Engineer: The target is a bacterial DUF433 domain-containing protein, with this sequence: MVASIDIGTLITRDPKLHSGRPIIAGTGTSVGRIAALYKQGYSAEEIAADKPHLTLVQIYAALTYYHANQAEIDTDLAEEQAAYEELAALHYSKQHQQ

The starting binder is a nanobody, numbered sequentially like the target: EVQLVESGGGVVQPGGSLRLSCAASGSISDDLISAWYRQAPGKQRELVALISALGQTDSADSVKGRFTISRVNAKDTVYLQMNSLRPEDTALYYCYMLDPGRGGNIEYWGQGTLVTVSS

Predicted structure:
Amino acid sequence: MVASIDIGTLITRDPKLHSGRPIIAGTGTSVGRIAALYKQGYSAEEIAADKPHLTLVQIYAALTYYHANQAEIDTDLAEEQAAYEELAALHYSKQHQQ
Amino acid sequence: EVQLVESGGGVVQPGGSLRLSCAASGSISDDLISAWYRQAPGKQRELVALISALGQTDSADSVKGRFTISRVNAKDTVYLQMNSLRPEDTALYYCYMLDPGRGGNIEYWGQGTLVTVSS
């Protein structure tokens, strides 16, 4: 008897990780991270080669979630970039502080 | 809970090189913004270099061209390569990681590793 994987359980949230953003279950890897690499042109197989702790099934689950929830994940990615720019800008402002 | 452990500090002569390492617990570091800060005695802590989750970098003008931040995701490790070291680079160097969030960012700090540049 062969048990099927419930693919609905492959993506979850943990309030202690990434402020509850969607993650690959059992990992600290966000859907947004996988989506960002995909949007840069990396295939699922190339992403799996770079992340040996992830399986191809997990990566495809993250990509499926992204395509079903693009607005949510694109907002998460924009917030990540804004946080980076804020840190960079604060440093620049401190260097030129009057 | 993410824990950061720095290593690679030490005493070096002017013009020398050191590489600082920051190991993060768990497989979360490739999702985080990472940076190195430093604090010299009697001075404010300052950002030295910054790297995004996708590899975009920025560095302070005072170290540009001499220091390079990088990350090896397979090792959950962030590095600071410091070349052409000067006495004014003497400081306690801190690893920093930021987990951006919808309701606020979570910050992680290491304990610091001392770099001394002297003749």

Analyst: All structures and shifts in binding here are computed predictions, unconfirmed by measurement.

Engineer: Does the binder lose affinity with D to I at position 31 in CDR1 and R to T at position 102 in CDR3?

Analyst: Yes, predicted affinity falls. Isoleucine still touches target H18 but gives up aspartate's hydrogen bonds to target S30 and its contact with R33. Threonine loses the salt bridge to target D76. Either loss could matter, and the starting design remains the template.

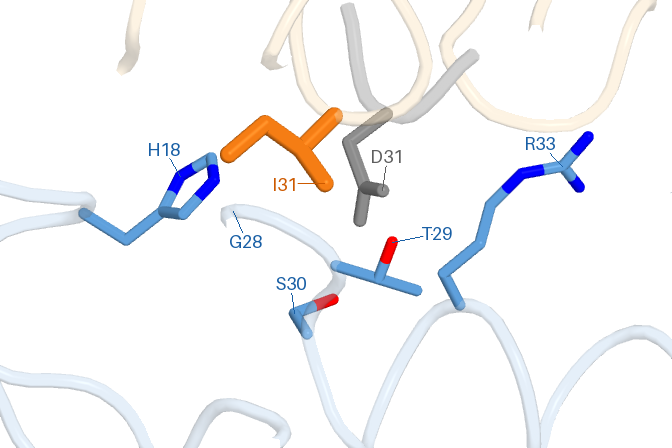
D to I at position 31 near target H18, S30 and R33, with the old side chain gray, the new orange and target residues blue. The close-ups each come from a single predicted structure, whose polar contacts are dashed; the text counts only contacts that most of the models share.

Engineer: Does D to Q at position 31 improve binding, or is it a liability?

Analyst: Neither; it is predicted to be neutral. Glutamine keeps the hydrogen bonds to target S30 and the contacts with H18 and R33, and also reaches T29. An uncharged polar group apparently can serve here. The template stays.

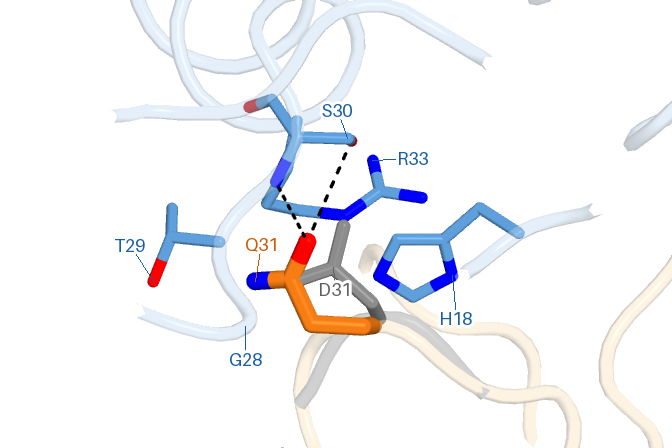
D to Q at position 31, with target H18, T29, S30 and R33.

Engineer: Is it deleterious to combine S to E at position 52 in CDR2 with G to D at position 104 in CDR3?

Analyst: Yes, in the prediction. Glutamate rests against target Y84 as serine does, while aspartate loses glycine's faint contact with target S19. Binder D58 also trades a hydrogen bond to target Y84 for one to Y92. Neither new charge finds a partner, which may explain the cost. The pair is dropped.

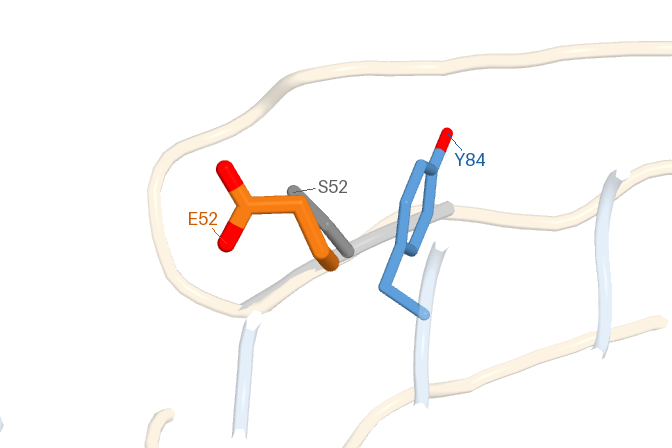
S to E at position 52, beside target Y84.

Engineer: Would the binder bind better or worse after A to P at position 53 in CDR2 and D to L at position 99 in CDR3?

Analyst: Better, by prediction. Proline replaces a backbone hydrogen bond to target R33 with packing against R33 and E80. Leucine stays against target H18 without aspartate's hydrogen bonds, and binder S29 now bonds to that histidine. Nonpolar packing may compensate for the lost bonds, though the credit can't be divided. Both changes enter the template.

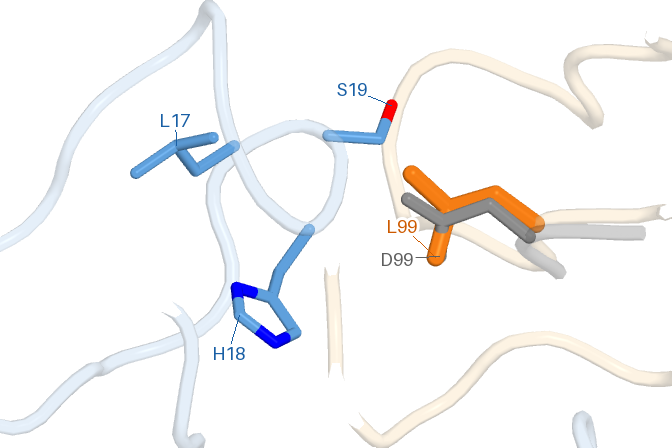
D to L at position 99, with target L17, H18 and S19.

Engineer: Do P to F at position 53 and G to V at position 104 strengthen binding?

Analyst: No, predicted binding gets much weaker. Phenylalanine keeps target R33 and E80, adds L77 and restores the backbone bond to R33. But valine loses glycine's backbone hydrogen bond to target S19, and binder D58 loses a bond to target Y84. The added bulk may shift the loops. Neither change is kept.

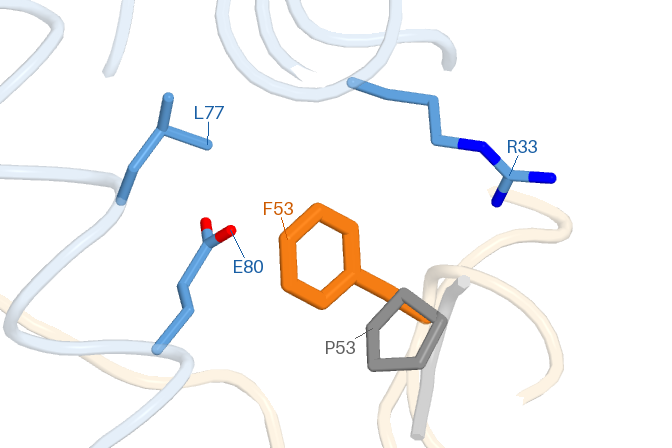
P to F at position 53, among target R33, L77 and E80.

Engineer: In CDR3, is the effect of G to F at position 101 with G to I at position 104 positive, negative or null?

Analyst: Null, as modelled. Phenylalanine lies against target S19, G20, R21 and D76, in a region glycine only grazes. Isoleucine loses the backbone bond to target S19 and finds no lasting partner. Gain and loss may cancel, so the template is unchanged.

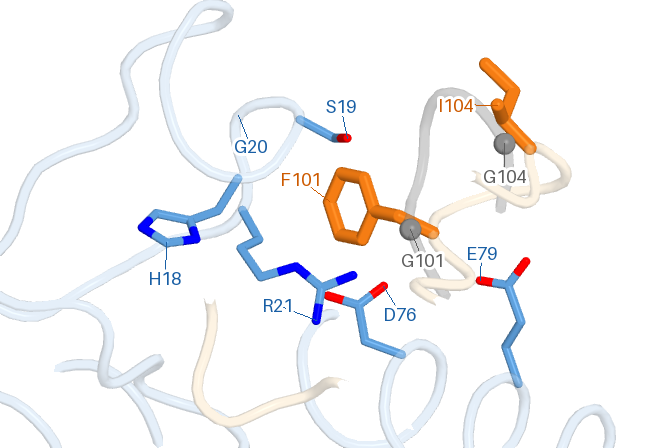
G to F at position 101 and G to I at position 104, near target S19, G20, R21 and D76.

Engineer: Does the variant with D to E at position 30 in CDR1 lose affinity?

Analyst: No, predicted affinity is preserved. The longer acid keeps the hydrogen bonds to target G28 and T29 and the salt bridge to K51, though it loses a backbone bond to R33. Either length seems to fit, and the template retains aspartate.

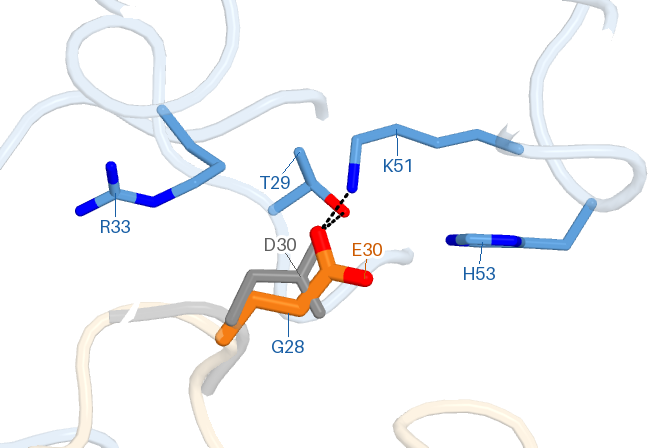
D to E at position 30, with target G28, T29, R33 and K51.

Engineer: Is D to L at position 31 an improvement or a liability?

Analyst: A large predicted liability. Leucine touches target H18, R21 and S30, but cannot make aspartate's hydrogen bond to S30 or salt bridge to R33. Binder D30 also loses its bridge to target K51. Escaping the like charge of target E80 apparently doesn't repay putting a hydrocarbon in this polar pocket. Aspartate stays.

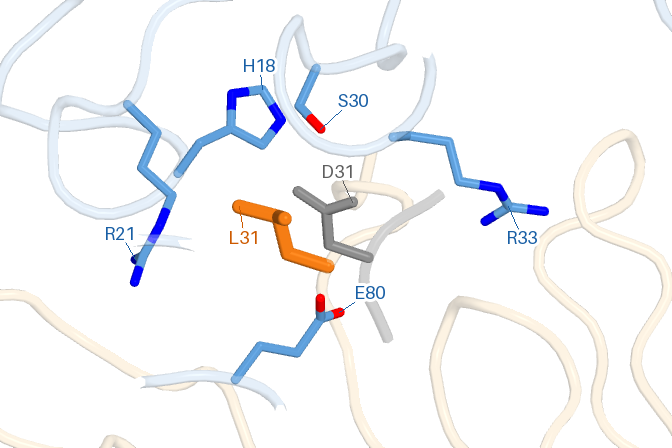
D to L at position 31, among target H18, R21, S30, R33 and E80.

Engineer: Are P to D at position 100 and G to A at position 101, both in CDR3, deleterious?

Analyst: No, the pair is computed to be neutral. Aspartate keeps proline's contacts with target E80 and A83 and adds a salt bridge to R21, but sits near the negative E79. Alanine settles against target S19. Attraction and repulsion may balance, and the template stands.

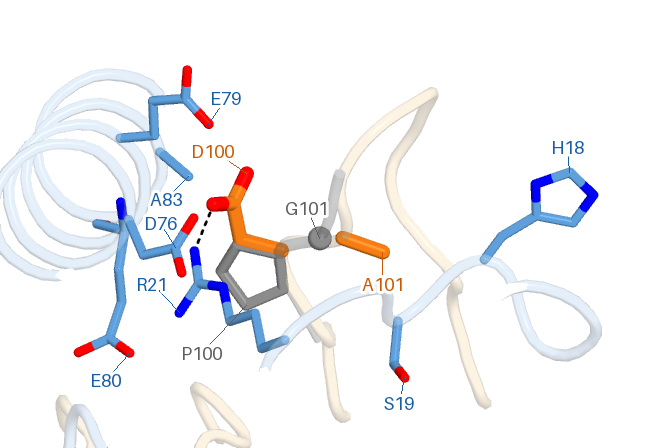
P to D at position 100 and G to A at position 101, near target S19, R21, E79, E80 and A83.

Engineer: Would binding be better or worse with I to V at position 33 in CDR1?

Analyst: Far worse, the prediction says. Isoleucine spans target A83 and Y84, while valine, a methylene smaller, reaches only Y84. Binder D58 also loses its packing and a hydrogen bond with that tyrosine. This suggests a snug fit that supports neighbouring contacts, so isoleucine remains.

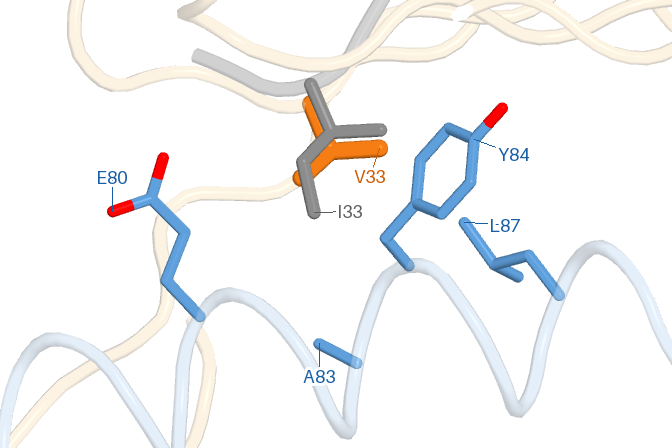
I to V at position 33, facing target A83 and Y84.

Engineer: Do L to W at position 54 in CDR2 and G to S at position 103 in CDR3 strengthen binding?

Analyst: Yes, they strengthen predicted binding. Leucine touches target A36 and L37, whereas tryptophan lays its broad ring against E80, Q81 and Y84 on another helix. Serine turns a glancing contact into hydrogen bonds with target S19 and the P15 backbone. Either could help, and both join the template.

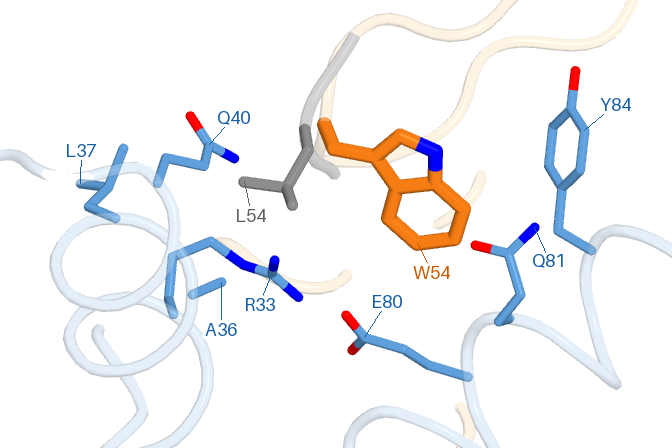
L to W at position 54, with target A36, L37, E80, Q81 and Y84.

Engineer: Is the effect of reverting W to L at position 54 and L to D at position 99 positive, negative or null?

Analyst: Negative, as computed. Leucine leaves the target's Y84 helix for A36, L37 and Q40. Aspartate regains a hydrogen bond to the target H18 backbone, but binder S29 loses its bond to H18, and binder D30 its bonds to target G28 and T29. The template keeps W54 and L99, though their separate value remains unresolved.

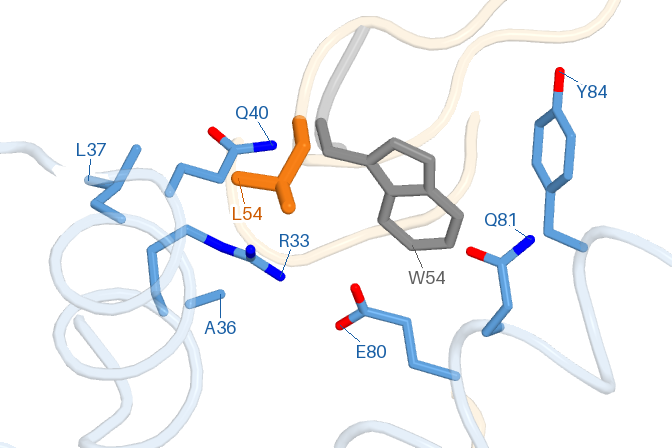
W to L at position 54, with target A36, L37, Q40, E80, Q81 and Y84.

Engineer: Does D to N at position 31 cost affinity?

Analyst: Yes, the model has affinity falling. Asparagine bonds to target E80, abandoning aspartate's hydrogen bonds to H18 and S30 and its salt bridge to R33. Polarity alone seems insufficient: aspartate and glutamine bond to target S30, while isoleucine, leucine and asparagine don't. The change is dropped.

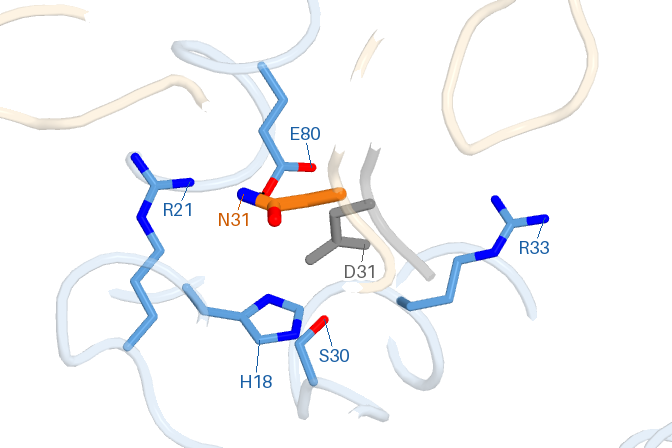
D to N at position 31, among target H18, S30, R33 and E80.

Engineer: In CDR2, do L to Y at position 50 and S to D at position 59 improve binding, or are they a liability?

Analyst: They are a severe predicted liability, and the binder can't be placed reliably. In the template, leucine nestles against target Y84, L87 and A88, while serine just brushes H91. Tyrosine may crowd that hydrophobic patch, but there are no dependable new contacts to show which change is responsible. Neither is adopted.

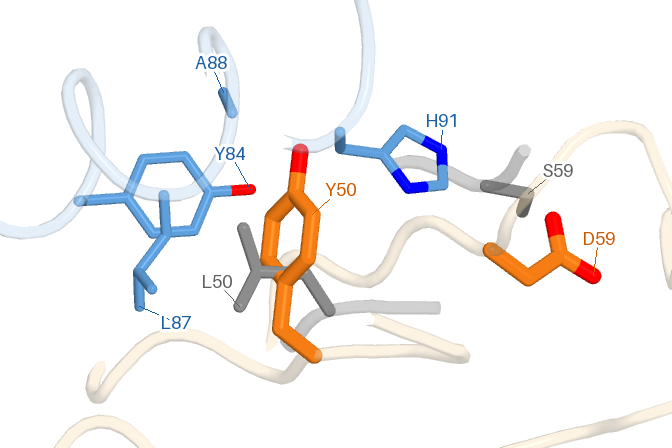
L to Y at position 50 and S to D at position 59, with target Y84, L87, A88 and H91.

Engineer: Is S to P at position 29 in CDR1, together with L to G at position 50, deleterious?

Analyst: Yes, strongly so in the prediction. Proline touches target L17 and H18 but loses serine's hydrogen bond to H18. Glycine makes a backbone bond to target Y84 but leaves leucine's patch unfilled, and binder W54 slips off Y84. Position 50 may need a medium-sized hydrophobe, although neither of its replacements comes alone. The template holds.

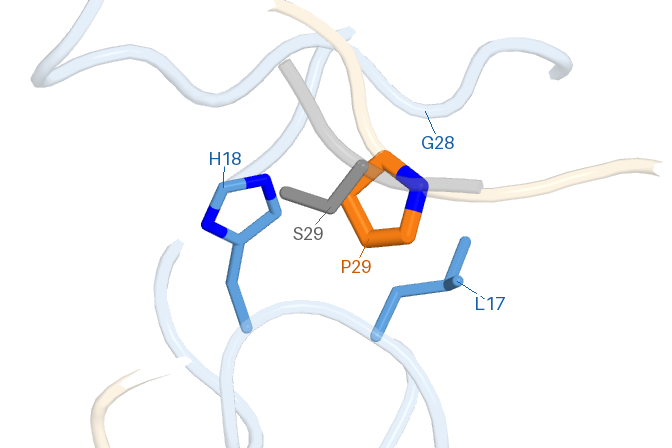
S to P at position 29, with target L17, H18 and G28.

Engineer: Would the binder do better or worse after I to L at position 51 in CDR2?

Analyst: Neither; predicted binding is similar. Both side chains only skim target Y84, so swapping these isomers probably leaves the interface undisturbed. The template keeps isoleucine.

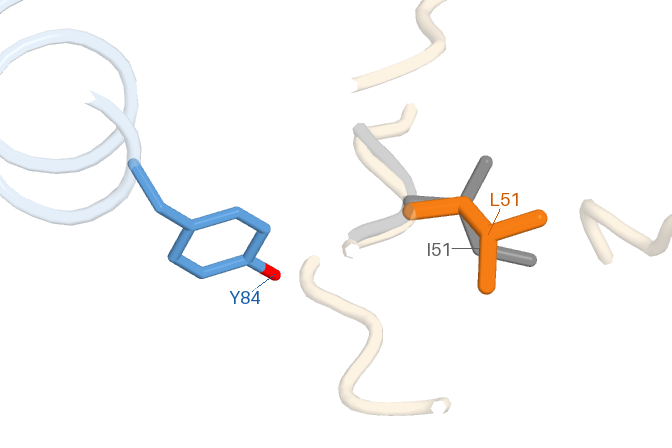
I to L at position 51, near target Y84.

Engineer: Does P to R at position 100 strengthen binding?

Analyst: Yes, predicted binding strengthens. Arginine keeps proline's packing on target E80 and A83, hydrogen-bonds to the E79 backbone and forms salt bridges with E79 and E86. A long, positive side chain plausibly suits this acidic helix, where the aspartate candidate brings no net gain. The change enters the template.

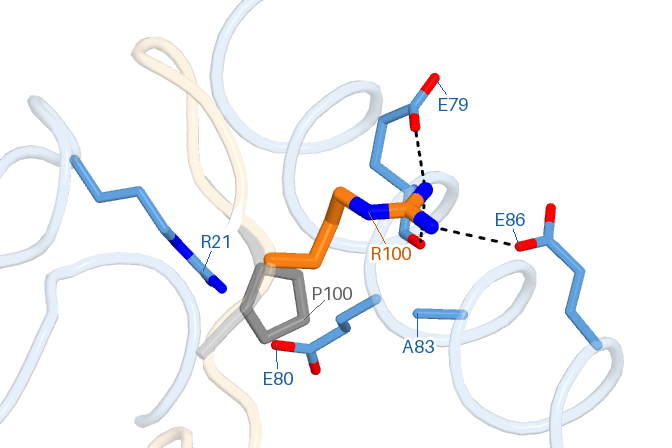
P to R at position 100, with target E79, E80, A83 and E86.

Engineer: Which design is best overall?

Analyst: That template, carrying P53, W54, L99, R100 and S103. It is predicted to bind far better than the start, with a confidently modelled interface. Its sequence is: EVQLVESGGGVVQPGGSLRLSCAASGSISDDLISAWYRQAPGKQRELVALISPWGQTDSADSVKGRFTISRVNAKDTVYLQMNSLRPEDTALYYCYMLLRGRSGNIEYWGQGTLVTVSS

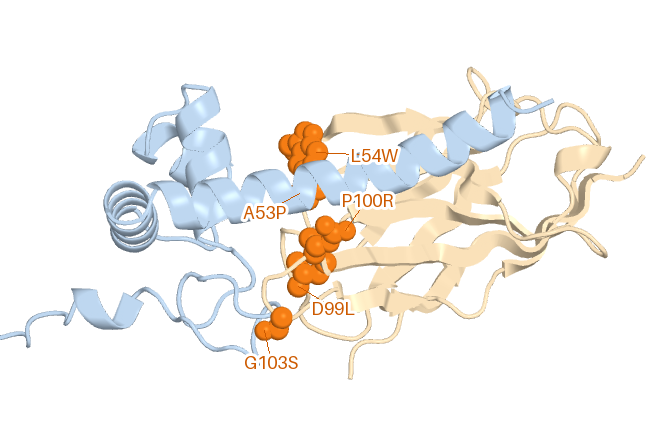
The final complex, with the target pale blue, the binder pale orange and side chains that differ from the start as orange spheres.

Engineer: What does this target want from a binder?

Analyst: The predictions favor close hydrophobic packing around target A83, Y84, L87 and A88, supplied by binder I33, L50, W54 and L98, with binder D58 hydrogen-bonding to Y84. They favor positive charge toward the target's acids, with binder R100 meeting E79 and E86, and binder R102 meeting E72 and D76.

Along the target's loops, they favor polar partners: binder S29 for H18, binder S103 for S19, an acid at position 30 near target T29, and a side chain at position 31 that bonds to target S30. Binder P53 and L99 add packing on target R33 and H18, though their benefit is never separated from other changes.

They disfavor hydrophobes or asparagine at binder position 31 and trimming the isoleucine at 33. Less certainly, since these changes come in pairs, they disfavor a much larger or smaller residue at 50, a bulky ring at 53 and acids without a partner.